# Edits to a nanobody against a bacterial PTS EIIA type-2 domain-containing protein

The target is a bacterial PTS EIIA type-2 domain-containing protein.

Target sequence: MKFREIFKSLKVVLDIEASSKDDAIRKLVDYLPVEKTKKELLYNAIMKRESLGSTGIGDGIAVPHARSLIPKDMCIVIGRLKNPIDFNSLDGKPVKLLFLIVAPPHDTKNRYLITLGKIAELSREISRDKRIFEVETEEEFVNELEKLLDKKS

Starting nanobody, numbered sequentially along the chain: QVQLVESGGGSVQAGGSLRLSCAASGSLSDLKGMGWYRQAPGKQRELVAAITGDGDTAYADFVKGRFTISRDNAKNTVYLQMNSLKPEDTAVYYCKAATLNRYNRNRLDNYWGQGTQVTVSS

Co-folded model of the target and the binder:
């Protein structure tokens, strides 16, 4: 199954200006396909998870995520920041690329955990791919990402 | 329990250079990275440059090529060499250090210096 086929909704937002972890997450939540009033609830769920330990997984990549009753199925918003920000990642690197993932609370398919694990496994390859940081469209970004995911599978 | 002492700020004309220093002391065995941030009046604090214990560096796009971060491991000091300074670089520059939390190894503790003023006149 291709990466783009895993999600009910996939959005890539390039060259986002954000000043902090909170600011970046809030901006990405705004792209989720949910009602405006429910976006605040999703933001709070993600920040609650973040408070247990940074989702900065290293190599300039973060995976802010939460389970919630609000989405009907798994959604992703991928953000490429214009400038890197502090995310308290355990390797000490600031973050430039965020994979924001929300999913329903049920675990029967394991897609949520498998996706998080795959991004983490390939974080080094993703962070070193010059094309990921140079492409100007969502389509180009996803095509490049899928090449990386297929190369390691 | 990390203390940071910044120095090297001041006033310079556009096109000039400054070198900032940040000396770290205290409990440094768990140090994961250090960096420089800046805050101009009316703006949010933003990353300028960072360096990890392994020597990897990151720069904001707006300063790449003009500024260089480096570290003296013997002195636990990081430097920011700022060349070709522009009036828009005027800000308070803050040193930051990040260490692993003693009680939760999945978290970092952040320590900040008091800041040093950099003023670039046209």
């Amino acid at each position: 199954m291709k990466f783009r086929e895993i999600f009910k909704s996939l959005k890539v937002v390039l060259d986002i200006e954000a000043s902090s972890k909170d600011d970046a997450i809030r901006k990405l939540v705004d792209y989720l396909p949910v009602e405006k009033t429910k976006k605040e609830l999703l933001y709070n769920a993600i920040m609650k998870r973040e408070s247990l330990g940074s989702t900065g997984i290293g190599d300039g990549i973060a995976v802010p995520h939460a389970r919630s009753l609000i989405p009907k199925d798994m959604c992703i918003v991928i953000g490429r920041l214009k400038n890197p920000i502090d995310f308290n990642s355990l390797d000490g690197k600031p973050v430039k690329l965020l994979f924001l993932i929300v999913a329903p609370p049920h675990d029967t398919k394991n897609r949520y955990l498998i996706t998080l694990g795959k991004i983490a496994e390939l974080s080094r390859e993703i962070s070193r791919d010059k094309r990921i940081f140079e492409v100007e469209t969502e389509e180009e970004f996803v095509n490049e990402l899928e090449k990386l995911l297929d190369k390691k599978s | 329990q990390v203390q940071l002492v910044e120095s090297g700020g001041g006033s310079v004309q556009a096109g000039g250079s400054l070198r900032l220093s940040c000396a770290a002391s205290g409990s440094l065995s768990d140090l994961k990275g250090m960096g420089w941030y800046r805050q101009a009046p009316g703006k949010q604090r933003e990353l300028v440059a960072a360096i990890t214990g392994d020597g990897d560096t990151a720069y904001a796009d707006f300063v790449k090529g003009r500024f260089t971060i480096s570290r003296d491991n013997a002195k636990n000091t990081v430097y920011l060499q700022m060349n070709s300074l522009k009036p828009e670089d005027t800000a308070v520059y803050y040193c930051k250090a990040a260490t692993l939390n003693r009680y939760n190894r999945n978290r970092l503790d952040n320590y900040w210096g008091q800041g040093t003023q950099v003023t670039v006149s046209s």

All structures and outcomes here are computed predictions, and none is confirmed by experiment.

## Trial 1: M34→V

M34→V seems not to matter for predicted binding. Neither methionine nor the shorter, branched valine makes a steady target contact from this CDR1 position, which may be why the swap is tolerated. Elsewhere, binder L108 loses its contact with target S89 at no evident cost. The starting design remains the current lead.

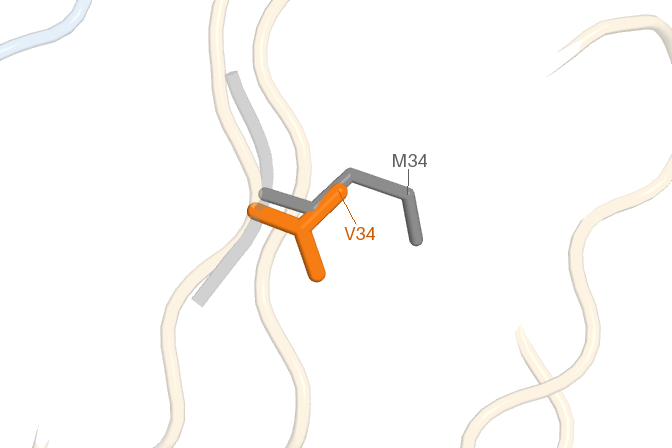
M34→V, with the old side chain in gray and the new one in orange; target residues, otherwise blue, are too distant to be drawn. Here and below, any dashes link polar atoms that lie close in one sampled model; some don't hold up in repeat predictions, and the text doesn't count them.

## Trial 2: K32→W/N106→L/R107→W

Carrying K32→W/N106→L/R107→W, the binder is predicted to bind worse than the current lead. Before the edits, K32 in CDR1 grazes target L90, D91 and G92. In CDR3, N106 skims target G53, S54 and L90, and R107 hydrogen-bonds to the backbone of target S51.

The variant has no reliable pose. Replacing these polar side chains with bulky hydrophobic ones may cost the hydrogen bond or crowd the site, but no single edit can be blamed. None is kept.

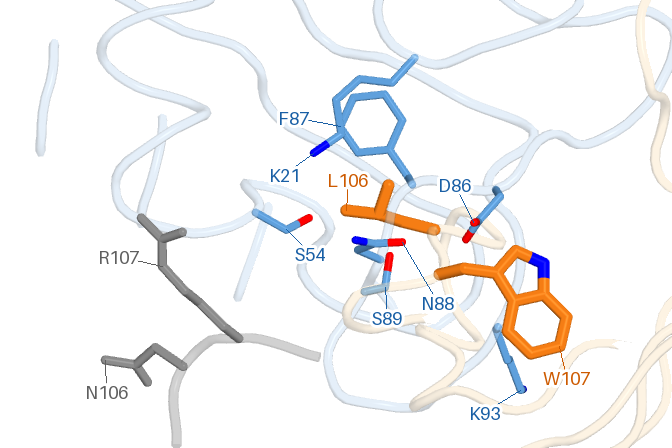
N106→L and R107→W laid onto the earlier pose, with target K21, S54, D86, F87, N88, S89 and K93.

## Trial 3: D56→Y

Benchmarked against the current lead, the D56→Y variant ranks far lower for predicted binding. D56 in CDR2 forms a salt bridge with target K93, whereas the tyrosine variant cannot be placed with confidence. Tyrosine removes the negative charge and adds a large ring, and either could be unfavorable beside the lysine. The aspartate stays.

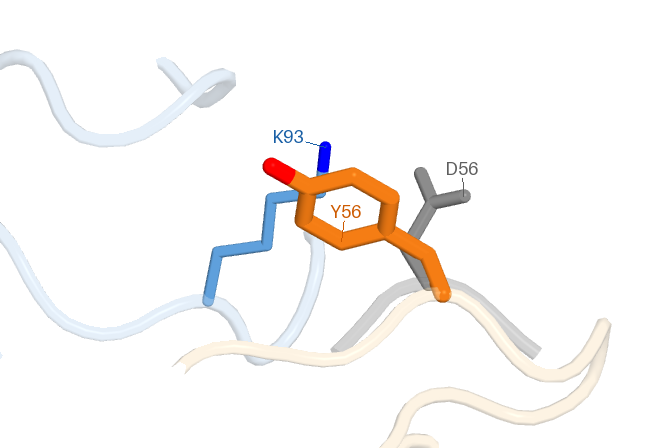
D56→Y laid onto the earlier pose, with target K93.

## Trial 4: Y59→Q/N106→H/L108→F

Predicted affinity for the target is greatly reduced after Y59→Q/N106→H/L108→F. In the current lead, L108 in CDR3 rests against target N88, S89 and L90, while binder Y59 and N106 make only glancing contacts. No dependable pose emerges for the variant. A rigid phenyl ring may fit that target loop less well than leucine, though the other edits could contribute. All are dropped.

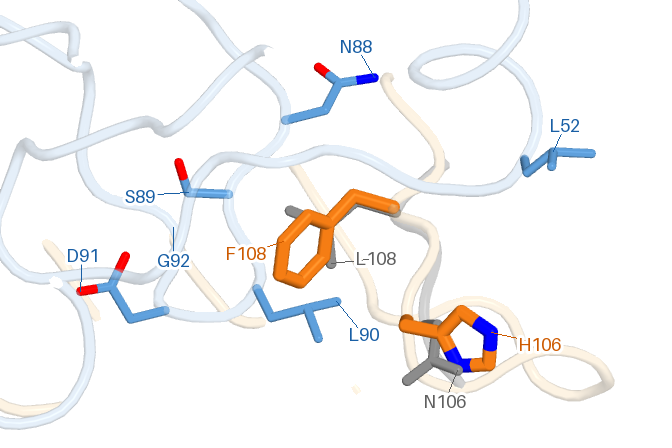
L108→F and N106→H laid onto the earlier pose, with target L52 and N88 through G92.

## Trial 5: Y59→L

Y59→L seems to hurt predicted binding. Y59 in CDR2 only brushes target P84, and the leucine variant's placement is uncertain. So light a contact does not explain the loss. The tyrosine is retained.

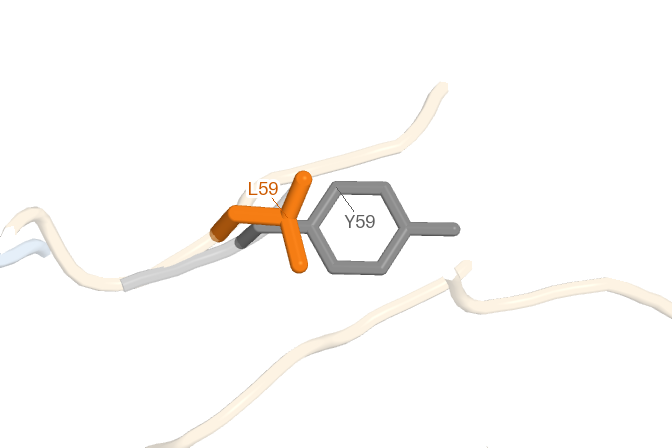
Y59→L, with no target residue near enough to be drawn.

## Trial 6: T52→F/D56→Y/L108→E

With T52→F/D56→Y/L108→E, the binder is expected to bind far worse than the current lead. Binder T52 in CDR2 lies against target K93, binder D56 pairs with that lysine's charge, and binder L108 meets target N88 through L90. The edits alter both patches, and the variant has no convincing pose. D56→Y alone already gives a large predicted loss, so the share of the other edits is unknown. The set is discarded.

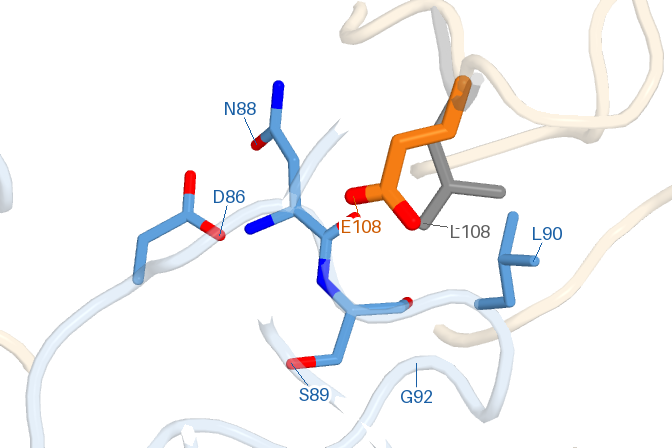
L108→E laid onto the earlier pose, with target D86, N88, S89, L90 and G92.

## Trial 7: G33→S

Compared with the current lead, the G33→S variant ranks higher for predicted binding. Glycine at this CDR1 position has no steady target contact. Serine settles against target G92 and hydrogen-bonds to its backbone.

Because glycine has no side chain, the backbone of target G92 is easy for a small hydroxyl group to approach, and this new contact probably accounts for the gain. The variant becomes the current lead.

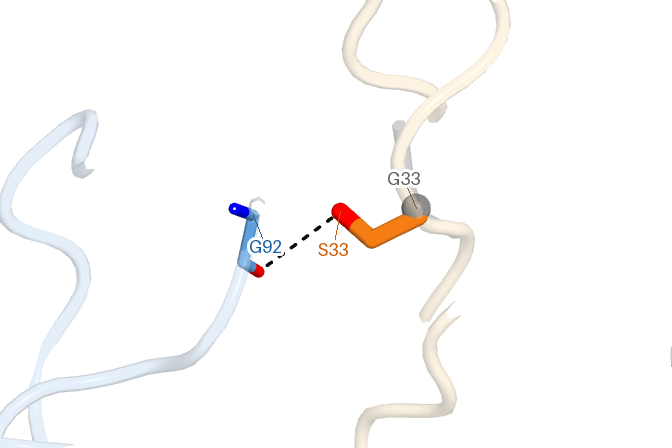
G33→S, with target G92.

## Trial 8: T52→Y

Modelled affinity falls sharply after T52→Y. The compact threonine in CDR2 sits against target K93, and with tyrosine the binder finds no reliable placement. The likely reading is that the space beside this target loop is too small for an aromatic ring, which also fits the phenylalanine in trial 6. Binder T52 stays.

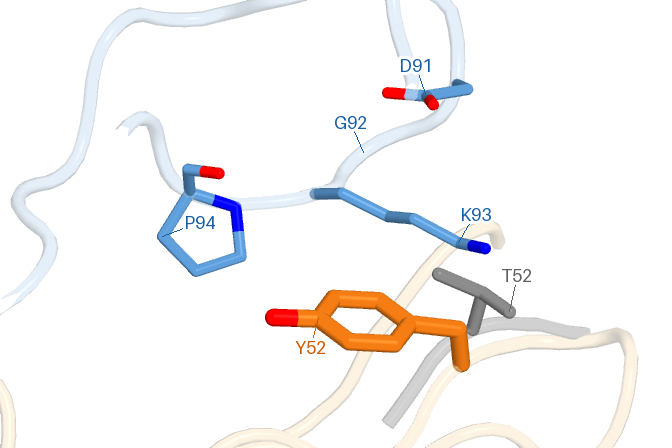
T52→Y, with target D91, G92, K93 and P94.

## Trial 9: S33→R/Y103→V/R105→P

S33→R/Y103→V/R105→P seems to hurt predicted binding severely. Binder S33 supplies the hydrogen bond to target G92. In CDR3, Y103 has no steady contact and R105 just reaches target L90.

The variant's pose is unresolved. Arginine may be too long for the serine's place, and proline may reshape CDR3 by restricting its backbone, but the effects cannot be separated. The current lead is unchanged.

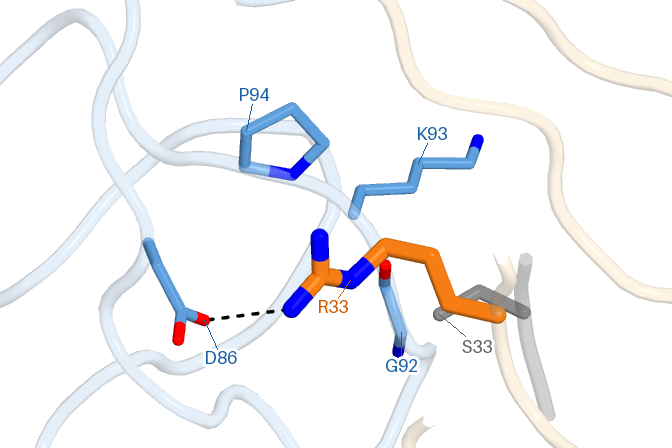
S33→R, with target D86, G92, K93 and P94.

## Trial 10: K32→Y

Carrying K32→Y, the binder is predicted to bind far worse than the current lead. Binder K32 lightly touches target L90, D91 and G92, and the variant yields no trustworthy pose. A flexible, positive side chain may suit the neighborhood of acidic target D91 better than a neutral ring does. The tryptophan in trial 2 is consistent with this. The lysine is kept.

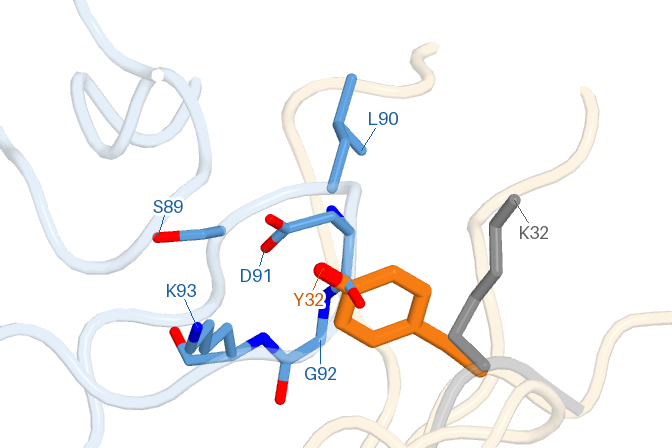
K32→Y laid onto the earlier pose, with target S89 through K93.

## Trial 11: S33→Y

Set against the current lead, the S33→Y variant ranks far lower for computed binding. Serine bonds to the backbone of target G92, while the tyrosine variant cannot be positioned confidently. Tyrosine also has a hydroxyl, but holds it at the far end of a ring, where it probably overshoots the serine's partner. Excess size would fit the arginine in trial 9 too. Binder S33 remains.

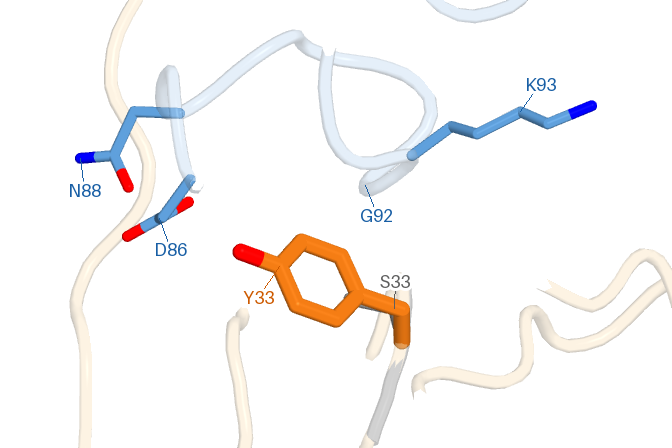
S33→Y laid onto the earlier pose, with target D86, N88, G92 and K93.

## Trial 12: L108→D

Expected affinity is much reduced after L108→D. Leucine lies along target N88, S89 and L90, and the aspartate variant has no settled pose. Aspartate offers less nonpolar surface and carries a charge that is costly to shield from water. Together with the glutamate and phenylalanine variants, both of which carry other edits, this suggests a preference for a medium-sized aliphatic side chain. The edit is dropped.

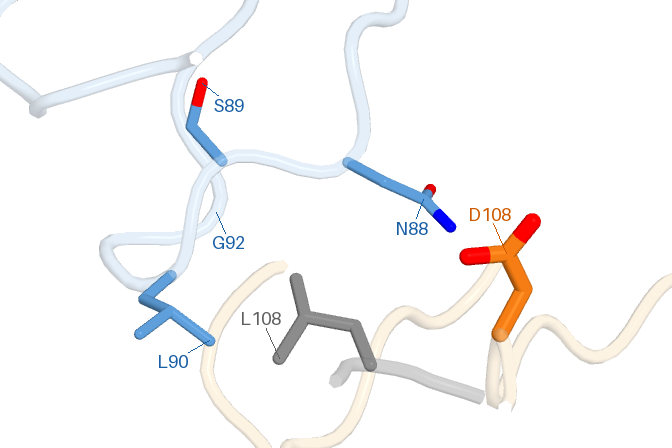
L108→D laid onto the earlier pose, with target N88, S89, L90 and G92.

## Trial 13: G53→S

G53→S in the binder seems to help predicted binding. Neither residue makes a steady target contact from this CDR2 position, so contacts do not explain the gain. Serine allows fewer backbone shapes than glycine and might steady the loop next to binder T52. This variant, carrying S33 and S53, becomes the current lead.

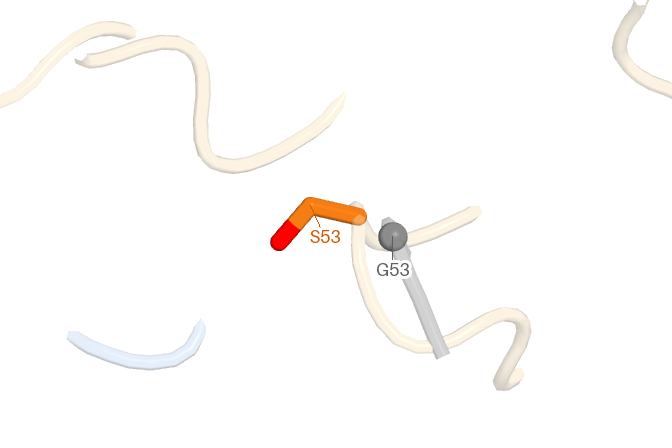
Binder G53→S, with no target residue near enough to be drawn.

## Trial 14: L28→I/S33→R/T99→R

With L28→I/S33→R/T99→R, the binder is modelled as binding far worse than the current lead. L28 in CDR1 and T99 in CDR3 have no steady target contacts, whereas binder S33 bonds to target G92. The variant lacks a credible pose. S33→R is a plausible cause, as in trial 9, although neither trial isolates it. None of the edits is carried forward.

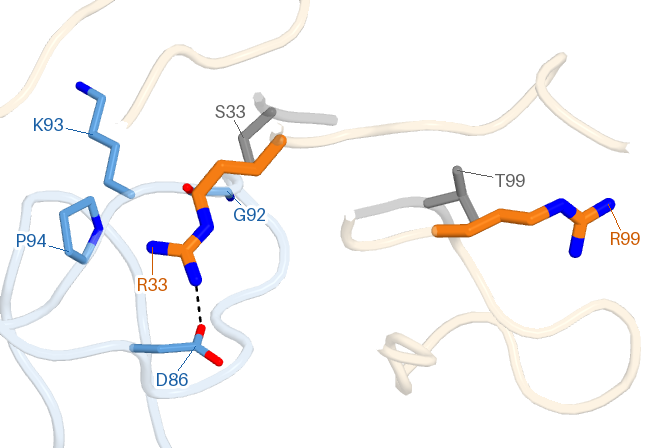
S33→R and T99→R, with target D86, G92, K93 and P94.

## Trial 15: K32→R/Y103→L/R105→P

Benchmarked against the current lead, the K32→R/Y103→L/R105→P variant ranks far lower for predicted binding. Binder K32 now presses against target D91, while arginine only skims target L90, D91 and G92. Binder position 103 still has no steady contact, and P105 grazes target L90 as R105 does.

The looser fit at binder position 32 may matter even though the charge is preserved, or proline may distort CDR3. The trial cannot tell these apart, and the current lead stands.

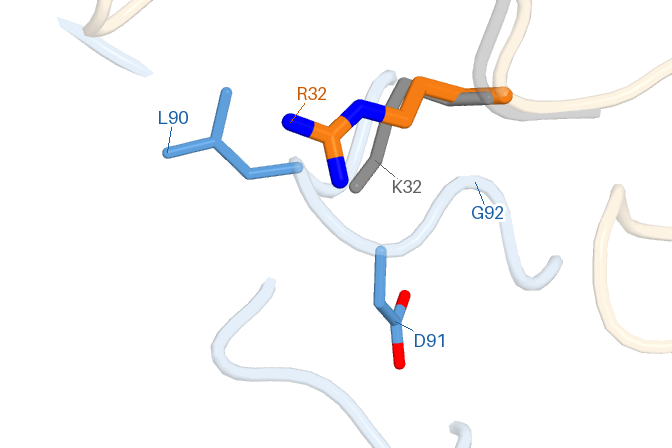
K32→R, with target L90, D91 and G92.

## Trial 16: D54→S/N101→S/N106→R

Predicted affinity improves after D54→S/N101→S/N106→R. Binder positions 54 in CDR2 and 101 in CDR3 make no steady target contact before or after. Binder N106 brushes target G53, S54 and L90, and R106 brushes only L90.

These contacts offer no clear explanation. The edits make the binder more positive, which might suit a target loop containing D86 and D91. All three enter the current lead.

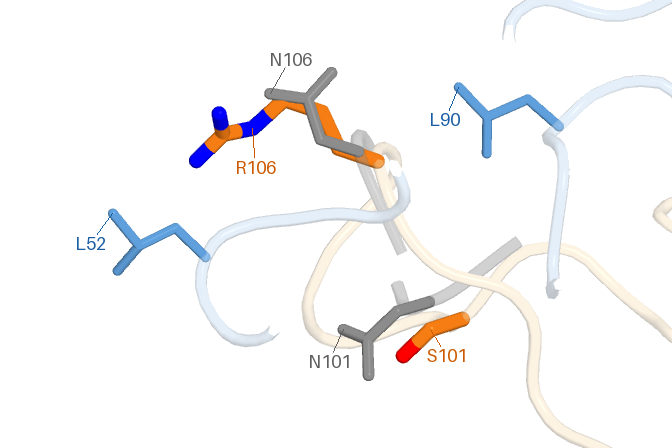
N106→R and N101→S, with target L52 and L90.

## Trial 17: R106→N

The reversion R106→N seems to hurt predicted binding greatly. Both side chains make only marginal contact with target L90, and a contact regained between framework Y37 and target D86 does not make up the loss.

This trial isolates binder position 106 and shows that arginine matters to the prediction, at least alongside binder S54 and S101. Its charge or an effect on CDR3 shape could be responsible, but the contacts do not say. R106 stays in the current lead.

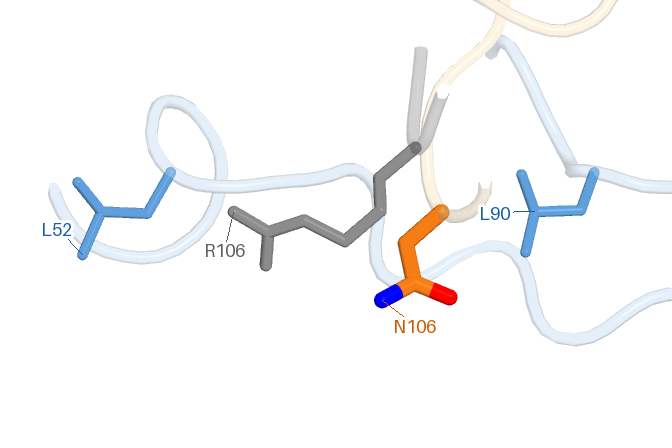
R106→N, with target L52 and L90.

## Trial 18: L100→I

Carrying L100→I, the binder is predicted to bind much like the current lead. L100 in CDR3 faintly touches target L90, and isoleucine has no steady contact. Elsewhere, binder Y37 regains contact with target D86, and binder D56 recovers a salt bridge with target K93 and rests against it. These additions bring no clear predicted benefit, so the edit is not adopted.

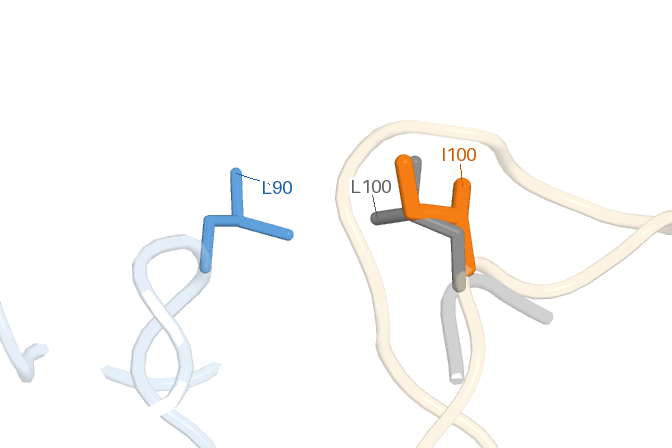
L100→I, with target L90.

## Final design: G33→S/G53→S/D54→S/N101→S/N106→R

The best design overall comes from trial 16. It ranks far above the start for predicted binding, and its interface is modelled with moderate confidence.

Final sequence: QVQLVESGGGSVQAGGSLRLSCAASGSLSDLKSMGWYRQAPGKQRELVAAITSSGDTAYADFVKGRFTISRDNAKNTVYLQMNSLKPEDTAVYYCKAATLSRYNRRRLDNYWGQGTQVTVSS

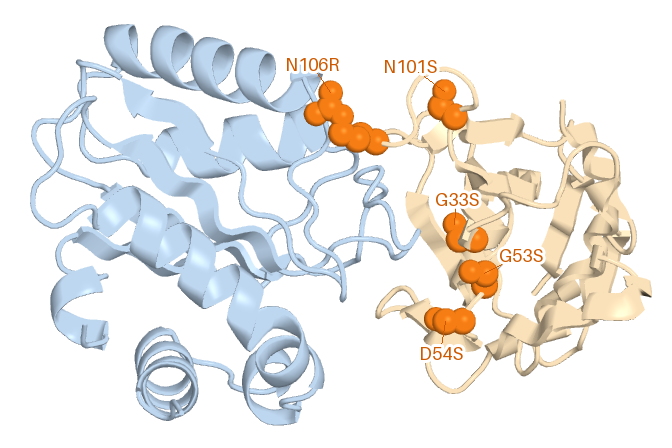
The final complex, with the target in pale blue, the binder in pale orange and side chains that differ from the start as orange spheres.

## What this target wants from a binder

The predictions favor a binder that follows the target's loop residues from K82 to P94. Binder L47, A50 and A58 provide nonpolar surface for target P94, with L47 also meeting target P84. Binder A60 and D61 engage target N83. Salt bridges join binder D61 to target K82 and binder K96 to target D86. Binder Q44, R107 and N110 hydrogen-bond to target S19, the S51 backbone and N88, respectively. None of these binder positions is tested alone.

Among the edited binder positions, the predictions favor a small hydroxyl at 33 for target G92, compact threonine at 52 against target K93, and leucine at 108 against target N88 and L90. They also favor binder K32, S53, Y59 and R106, although the last three touch the target little or not at all. Aspartate is preferred to tyrosine at binder position 56, but its salt bridge comes and goes, and in the final design it lies near the like-charged target D59.

The predictions argue against aromatic bulk at binder positions 32, 33, 52 and 56, and against negative charge at 108. Arginine at 33 and proline at 105 also look unfavorable, though that evidence comes only from combined edits.